# Designing an antibody Fv against a DUF7698 protein

The target is a DUF7698 domain-containing protein from Eubacteriales: MKNHFEALYQRHTELKARFQTAKAANDTEAMEQVRAERKALDESIEAEGSAFARIYDLYESAKDRGNEHIDICECYDYRDEGSLITCLRELGIEAFTFSSRWSSAVESAWTFTKLGCTLMGMVEINSQTTNWDGDGYEKCHAYLFKIQ

The starting binder is an antibody Fv: VH: EVKLHQSGAELVNPGASVKISCKAPGYLFNKRPMEWVKQRPGHGLEWIGEIYPMEDDPNYNEKFKDKATFTADTSSNTAYMQLSSLTSDDSAVYYCAKSRYLYWGQGTTVTVSS VL: DIELTQSPSSMYASLGERVTITCKASQDVSNVLNWFQQKPGKSPKTLIYHASLLADGVPSRFSGSGSGQDYSLIISSLEFEDMGIYYCLQSGVSHSTFGGGTKLELK

In silico complex, binder last:
């Protein structure tokens, strides 16, 4: 399952690069080709179902930012942590980070441990915010959980 | 919660411009196109266009290419649609949508005064 | 452009009745077809995506079927809260297009 996400990510990365090349060359035919392929790829991801698509989007976000693991904090539905963890297991994802705000972080971390995740410690990850120079990302702190 | 939050209702004069915003969760904003839709009573729904925020790649319905302009601010996860040269025909509810319309904004009512 | 023709444009049905609404596309839309419900003064709520997949939080009495040019929304047992206008939309071919809607009223 992780190899499936990596294949999808490689396809998205290729399409982004082809679009930038076509745009720089003012090649409208090549741009239209990329748009069609991009649309078809997104349709194939969405056809797998909304849970799959959401976790893939978290995976792509982590890869784009250079993070080793997906970060669950971008998923706002804490009321259903059980379904989230079950889905991650079925996809073969072995670890995730949790970069939460103050008030809910301890309660959510407790819930993940009750669901069979092991707290491995605190790590630093790249956030979704680009740094001032535009060449990287602002850092934030997260809990690292192992799922099995 | 996947929520798309749009800016509030607008009452504007003919000939003016208006800018509607739509904010999405960050992981979703940069990975999916933002769709824009117009709904008027008796005219159904019309696709205005879409934008891929990271690529800065807007795509417009030909009917709206001289009416609407899409922009996106990836630092705030907010997309914008500007409507120009407003007439009474532009009075409508405008929606943003994501993930091929799986998620919809709450709508922004634009009223162009007589 | 792809035309979507919904049938019927309006209908009356009784509680507990099975309701079927159809959407015919002018060409093959490769199952990239959604059904959504809209109540007066409310934003659209997606029921079915990719022709047959049930959106999160939507009751299982809703289902979708079809392929190619012919699609259907089915409500297996109508409930009072199901009154409203139902639309199909496609986003698989060219730009997105919308059906004209089907108004579902209690008999």
């Amino acid at each position: 399952m992780k190899n499936h996400f990596e294949a999808l990510y490689q396809r998205h990365t290729e399409l982004k690069a082809r679009f930038q090349t076509a745009k720089a060359a003012n090649d409208t035919e090549a741009m239209e080709q990329v748009r069609a392929e991009r649309k078809a790829l997104d349709e194939s991801i969405e056809a797998e179902g909304s849970a799959f698509a959401r976790i893939y989007d978290l995976y792509e976000s982590a890869k784009d930012r250079g993070n080793e693991h997906i970060d669950i904090c971008e998923c706002y539905d804490y009321r259903d942590e059980g379904s989230l963890i079950t889905c991650l297991r079925e996809l073969g994802i072995e670890a995730f980070t949790f970069s939460s705000r103050w008030s809910s972080a301890v309660e959510s971390a407790w819930t993940f441990t009750k669901l069979g995740c092991t707290l491995m410690g605190m790590v630093e990850i790249n956030s979704q915010t680009t740094n001032w120079d535009g060449d990287g990302y602002e850092k934030c702190h997260a809990y690292l959980f192992k799922i099995q | 919660e996947v929520k798309l939050h749009q800016s509030g209702a607008e009452l504007v004069n003919p000939g003016a411009s208006v800018k509607i915003s739509c904010k999405a969760p960050g992981y979703l904003f940069n990975k999916r196109p933002m769709e824009w839709v117009k709904q008027r009573p008796g005219h159904g729904l019309e696709w205005i266009g879409e934008i891929y925020p990271m690529e800065d790649d807007p795509n417009y319905n030909e009917k709206f290419k001289d009416k609407a302009t899409f922009t996106a601010d990836t630092s705030s996860n907010t997309a914008y649609m500007q409507l120009s040269s407003l007439t009474s025909d532009d009075s409508a509810v405008y929606y943003c949508a994501k993930s091929r319309y799986l998620y919809w904004g709450q709508g922004t009512t634009v009223t162009v005064s007589s | 452009d792809i035309e979507l023709t919904q049938s019927p444009s309006s209908m009356y049905a009784s509680l507990g009745e099975r309701v079927t609404i159809t959407c015919k596309a002018s060409q093959d839309v490769s199952n990239v077809l959604n059904w959504f419900q809209q109540k007066p003064g409310k934003s659209p709520k997606t029921l079915i995506y990719h022709a047959s997949l049930l959106a999160d939080g939507v009751p299982s009495r809703f289902s979708g079927s079809g392929s190619g040019q012919d699609y259907s929304l089915i409500i297996s047992s109508l409930e009072f809260e199901d009154m409203g206008i139902y639309y199909c939309l496609q986003s698989g071919v060219s730009h997105s297009t919308f059906g004209g809607g089907t108004k579902l009223e209690l008999k």

The site is largely helical and highly charged. The Fv's heavy chain meets an acidic patch, including D42, E46, D57, E60 and D64, and a basic patch where R35 and R38 adjoin F19. Its light chain lies along the stretch from K39 to S50.

Binder residues carry the prefix H: (heavy) or L: (light), and target residues have none. Numbering is sequential along each chain. All structures and binding outcomes here are computed, and none is measured.

## CDR-H2 and the light-chain loops

The first variant is H:D57E/L:L53E/L:S91T. In the starting design, H:D57 lies against F19 and forms salt bridges with R35 and R38, L:L53 rests on A47, and the L:S91 backbone hydrogen-bonds to K39. The variant ranks far worse, and no reliable binding arrangement emerges. A longer acid may misalign with the arginines, or a charge may be unwelcome beside A47, but the effects cannot be separated.

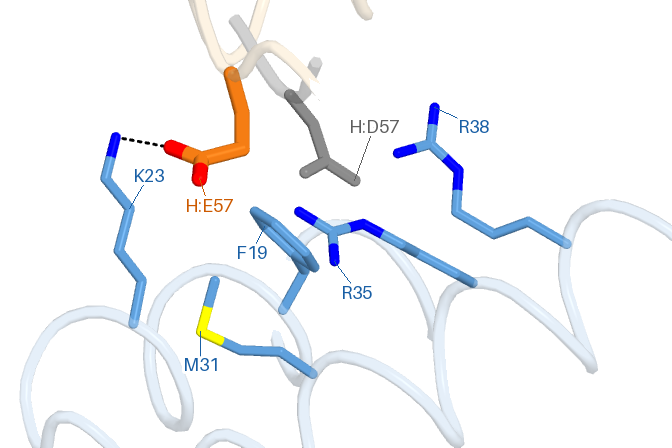
H:D57E is shown with the old side chain gray, the new one orange, and target residues including F19, R35 and R38 blue. Each close-up shows one of several predicted models, with close polar atoms joined by dashes; the text follows the consensus of the predictions, so the two can differ.

H:L28W/L:L53I replaces a CDR-H1 leucine that grazes D57 and the CDR-L2 leucine on A47. Predicted affinity is essentially unchanged, so the starting design remains the running best. Isoleucine keeps the nonpolar contact with A47, while tryptophan still only skims D57, suggesting that its extra surface goes unused.

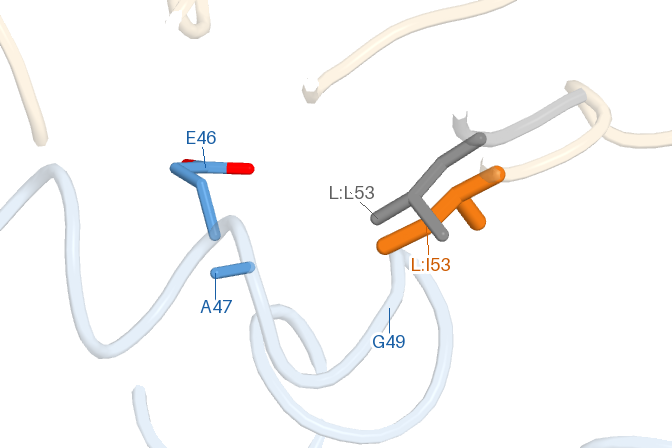
L:L53I appears beside target E46, A47 and G49.

H:E55D/H:D57S shortens two CDR-H2 side chains that touch F19, the second of which also pairs with R35 and R38. The change is expected to reduce affinity sharply. The complex cannot be modelled with confidence, but removing the negative charge beside the arginines is a plausible cause.

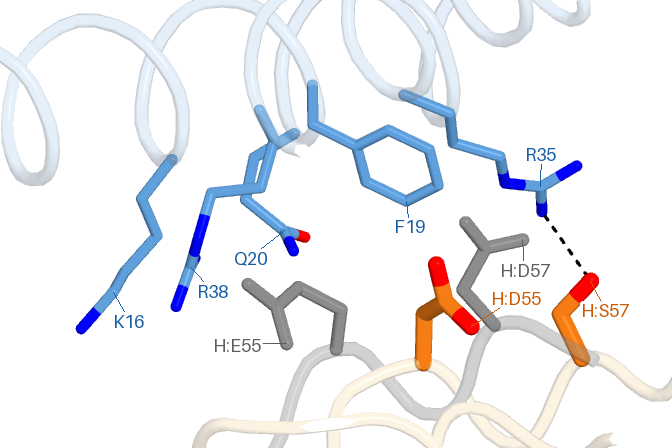
H:E55D/H:D57S is shown near target F19, R35 and R38.

In the same loop, H:Y52K replaces a tyrosine lying against R38. This mutation alone ranks far worse and leaves the Fv's placement uncertain. An aromatic ring offers arginine a flat surface, which lysine lacks, and the added positive charge probably repels R38.

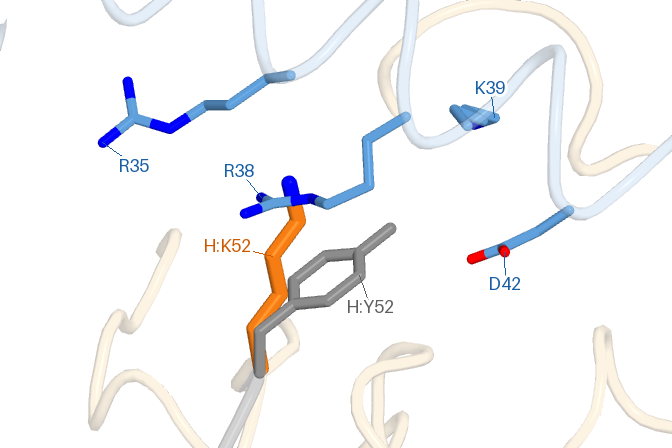
H:Y52K is laid onto the earlier design's pose, with target R35, R38, K39 and D42.

L:L33R alters a CDR-L1 leucine that has no lasting contact with the target. It ranks better and becomes the running best. The arginine only brushes E43, though its charge may complement that acid. Elsewhere, the H:G26 backbone bonds to Q128, H:R32 trades E46 for E60 as a partner, and H:D56 gains a salt bridge to K23. The benefit may therefore be indirect.

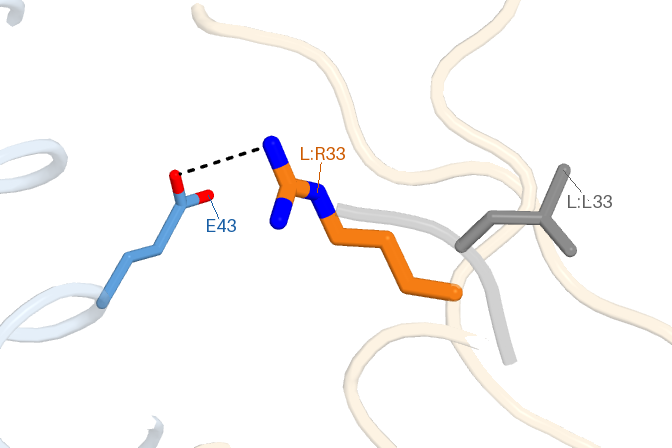
L:L33R is drawn with target E43.

On this background, H:Y52G/L:D56N/L:S91V changes the ring against R38, a CDR-L2 aspartate that bonds to S50 and pairs with R54, and a CDR-L3 serine bonded to K39. A large reduction in affinity is expected, and the prediction yields no dependable complex. Loss of the ring could explain both this result and that of H:Y52K, although the lost light-chain charge and hydroxyl may also matter.

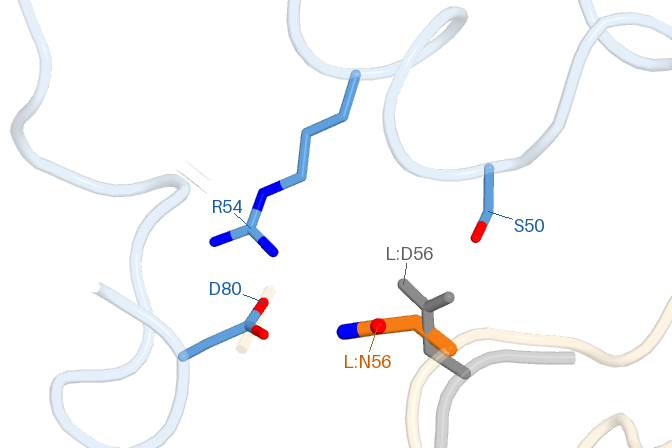
L:D56N is shown with target S50, R54 and D80.

## The heavy-chain loops and the acidic patch

H:E55D/H:S99R alters CDR-H2 and CDR-H3. In the running best, H:E55 touches F19, pairs with R38 and bonds to K23 through its backbone, while H:S99 scarcely reaches E46. The pair is expected to enhance affinity, and both mutations are carried forward. H:D55 keeps F19 and R38, and H:R99 lies against A53 with salt bridges to E46 and D57. A long cation seems well suited to spanning these acids. Because H:E55D is accommodated here, H:D57S becomes the likelier cause of the earlier drop.

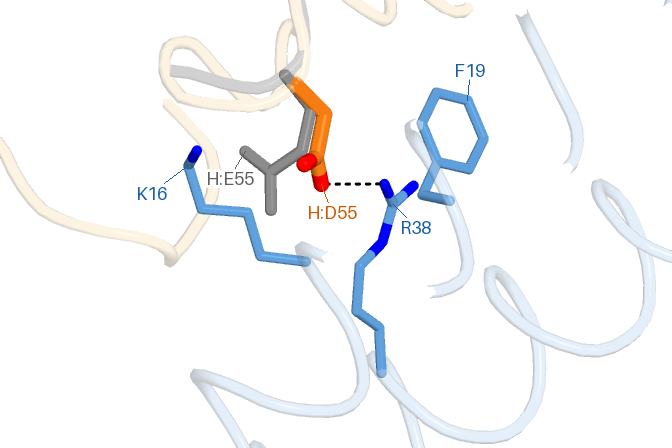
H:E55D appears with target K16, F19 and R38.

H:Y27F/H:R99I/L:D56V removes polar groups from three loops. H:Y27 nestles among L58, C73, C75 and Y76 and hydrogen-bonds to the C75 backbone, H:R99 bridges E46 and D57, and L:D56 engages S50 and R54. The combination ranks worse. Phenylalanine touches E74 and C75 without the bond to C75, isoleucine makes no stable contact, and valine merely grazes S50. Any of these lost polar interactions could contribute.

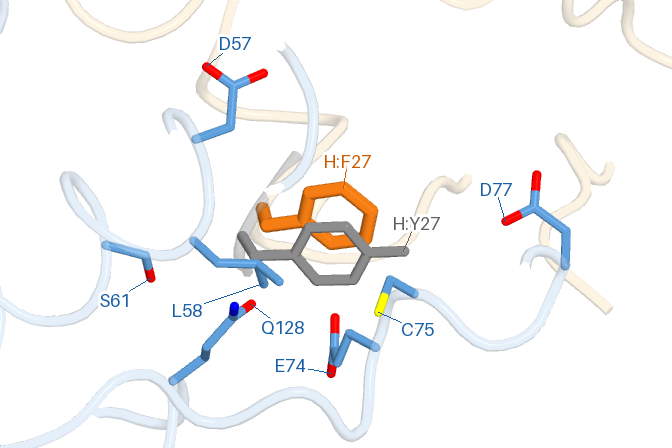
H:Y27F is shown among target residues including L58, E74, C75 and Q128.

H:R100V/L:G92L replaces a CDR-H3 arginine that pairs with E43 but sits near the positive K39, and a CDR-L3 glycine that skims K39. This variant is expected to reduce affinity. Valine hardly reaches E46, and leucine makes only glancing contact with K39. The likely problem is that the salt bridge is given up with too little in return, although bulk in place of glycine could also strain the loop.

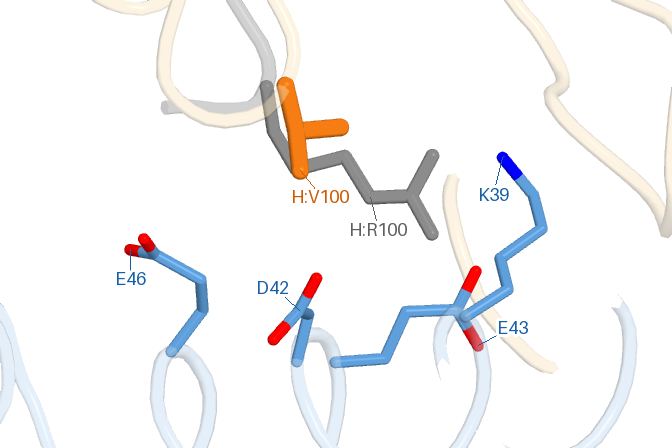
H:R100V is drawn with target K39, D42, E43 and E46.

H:R99G removes only the side chain that lies on A53 and bridges E46 and D57. It ranks worse than the running best. Glycine retains just a marginal contact with E46, and H:R100 picks up a salt bridge to that acid, apparently without making up the loss. This single change supports a direct contribution from H:R99.

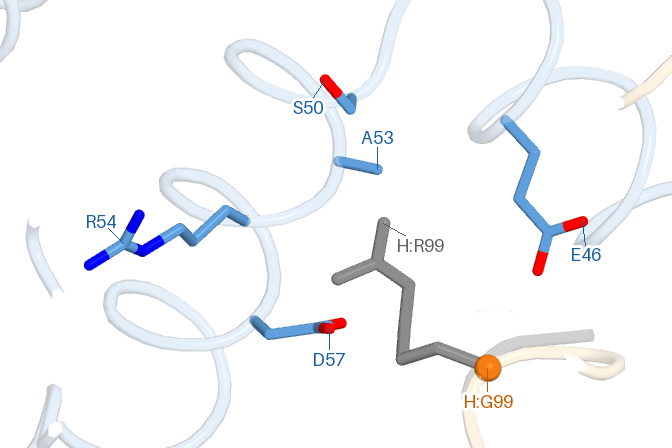
H:R99G appears near target E46, A53 and D57.

H:Y27L/H:L102V/L:S30F exchanges the tyrosine at L58 and the C75 loop, a CDR-H3 leucine grazing E46, and a CDR-L1 serine with no persistent target contact. The ranking is about level, and the running best stays. H:L27 lies against D57, L58, E74 and Y76, while neither of the other new residues engages the target. Leucine packing, together with new contacts from H:V2 to D77 and H:L28 to Y76, may offset the lost hydrogen bonds.

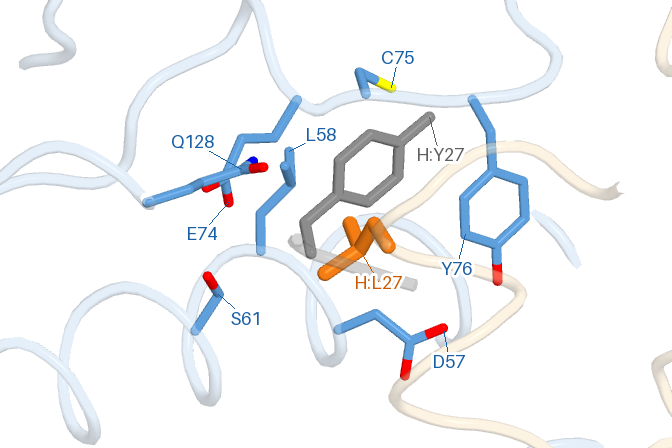
H:Y27L is shown near target D57, L58, E74 and Y76.

H:R32Y/H:D57N neutralizes a charge at each patch. H:R32 touches D42 and pairs with the target's E46 and D57, while H:D57 touches F19 and pairs with R35 and R38. Expected affinity falls steeply. Tyrosine still touches D42 and hydrogen-bonds to D57, and asparagine keeps F19 and hydrogen-bonds to R35. Neutral hydrogen bonds thus appear to be poor substitutes for salt bridges at one or both positions.

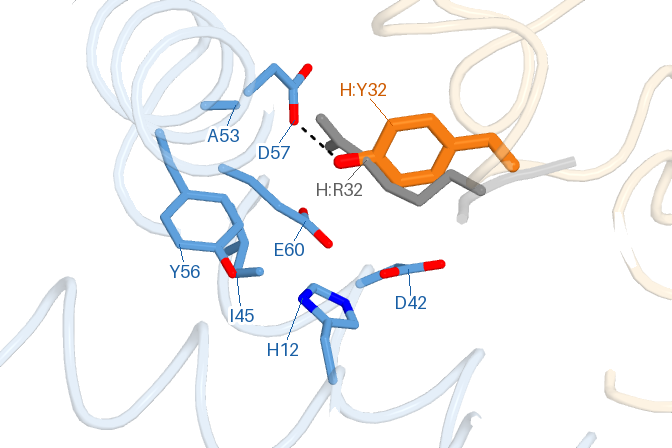
H:R32Y is drawn among target residues including D42, D57 and E60.

## CDR-L3 and the flanks of the site

H:K31R/H:R100S/L:S94N changes the CDR-H1 lysine that touches H12 and pairs with E60 and D64, the arginine between E43 and K39, and a CDR-L3 serine now without a regular partner. The variant ranks better and becomes the running best. H:R31 keeps the lysine's interactions and adds packing against E60. L:N94 hydrogen-bonds to E32, and neighbouring L:V93 settles against R35, A36 and K39. H:S100 only brushes E46, losing both the E43 salt bridge and the like-charge contact with K39. H:R100V also removes that charge, so the difference may lie in the accompanying mutations or in serine's small, polar side chain.

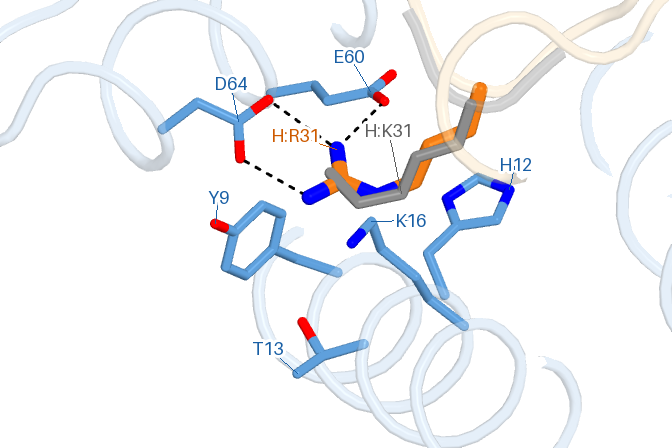
H:K31R appears near target H12, E60 and D64.

L:R33M/L:S52N/L:N94L replaces two residues that make no sustained target contact in the running best, along with the asparagine bonded to E32. It is expected to reduce affinity and is not kept. L:M33 and L:N52 remain unengaged, and L:L94 merely skims K39. Losing the E32 bond is a plausible cause, but so are the lost charge at L:33 and the loss of H:Y27 packing against C73 and Y76.

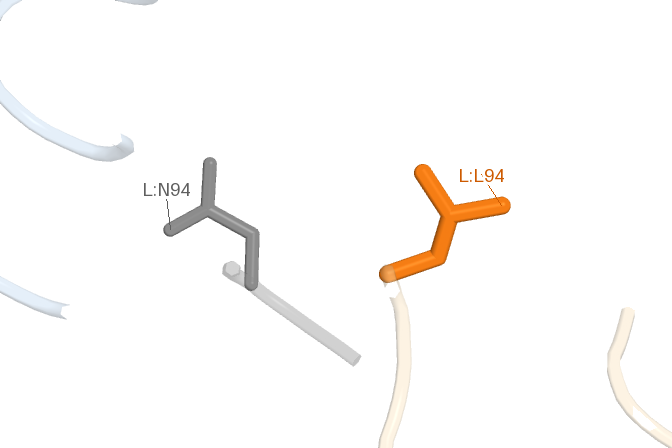
L:N94L is shown with the old binder laid onto the new pose and no target residue close enough to draw.

## The whole interface

The best design overall carries H:K31R/H:E55D/H:S99R/H:R100S/L:L33R/L:S94N. It ranks far better than the start, and its interface is predicted with confidence.

Its sequence is: VH: EVKLHQSGAELVNPGASVKISCKAPGYLFNRRPMEWVKQRPGHGLEWIGEIYPMDDDPNYNEKFKDKATFTADTSSNTAYMQLSSLTSDDSAVYYCAKRSYLYWGQGTTVTVSS VL: DIELTQSPSSMYASLGERVTITCKASQDVSNVRNWFQQKPGKSPKTLIYHASLLADGVPSRFSGSGSGQDYSLIISSLEFEDMGIYYCLQSGVNHSTFGGGTKLELK

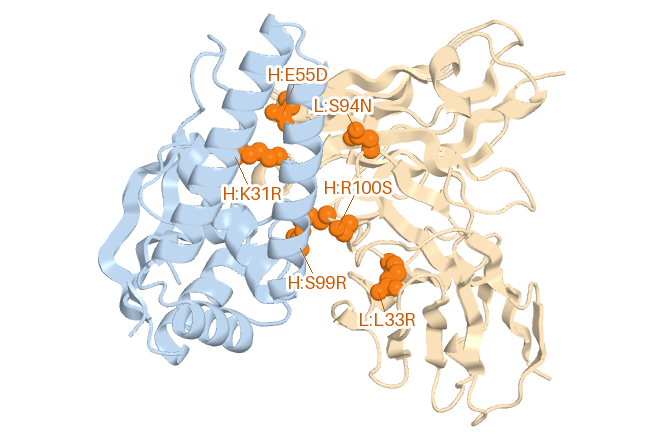
The final complex shows the target in pale blue, the binder in pale orange, and side chains that differ from the start as orange spheres.

The predictions favor a binder that matches each charged patch with the opposite charge. Long positive side chains at H:31, H:32 and H:99 suit E46, D57, E60 and D64. Aspartates at H:55, H:56 and H:57 face K23, R35 and R38, with a tyrosine at H:52 against R38. Single mutations give the clearest support to H:Y52 and H:R99, while the other preferences rest on combined changes or modelled contacts.

Around this core, the predictions favor a sizeable packing residue at H:27, either tyrosine or leucine, and an aliphatic one at L:53 against A47. They also favor an acid at L:56 for S50 and R54, a hydrogen-bond donor at L:94 for E32, and arginine at L:33, whose benefit the direct contacts do not explain. H:100 need not be charged. The predictions argue against placing a cation at H:52, neutralizing the central salt bridges, or swapping engaged polar groups for hydrophobic side chains that find little to pack against.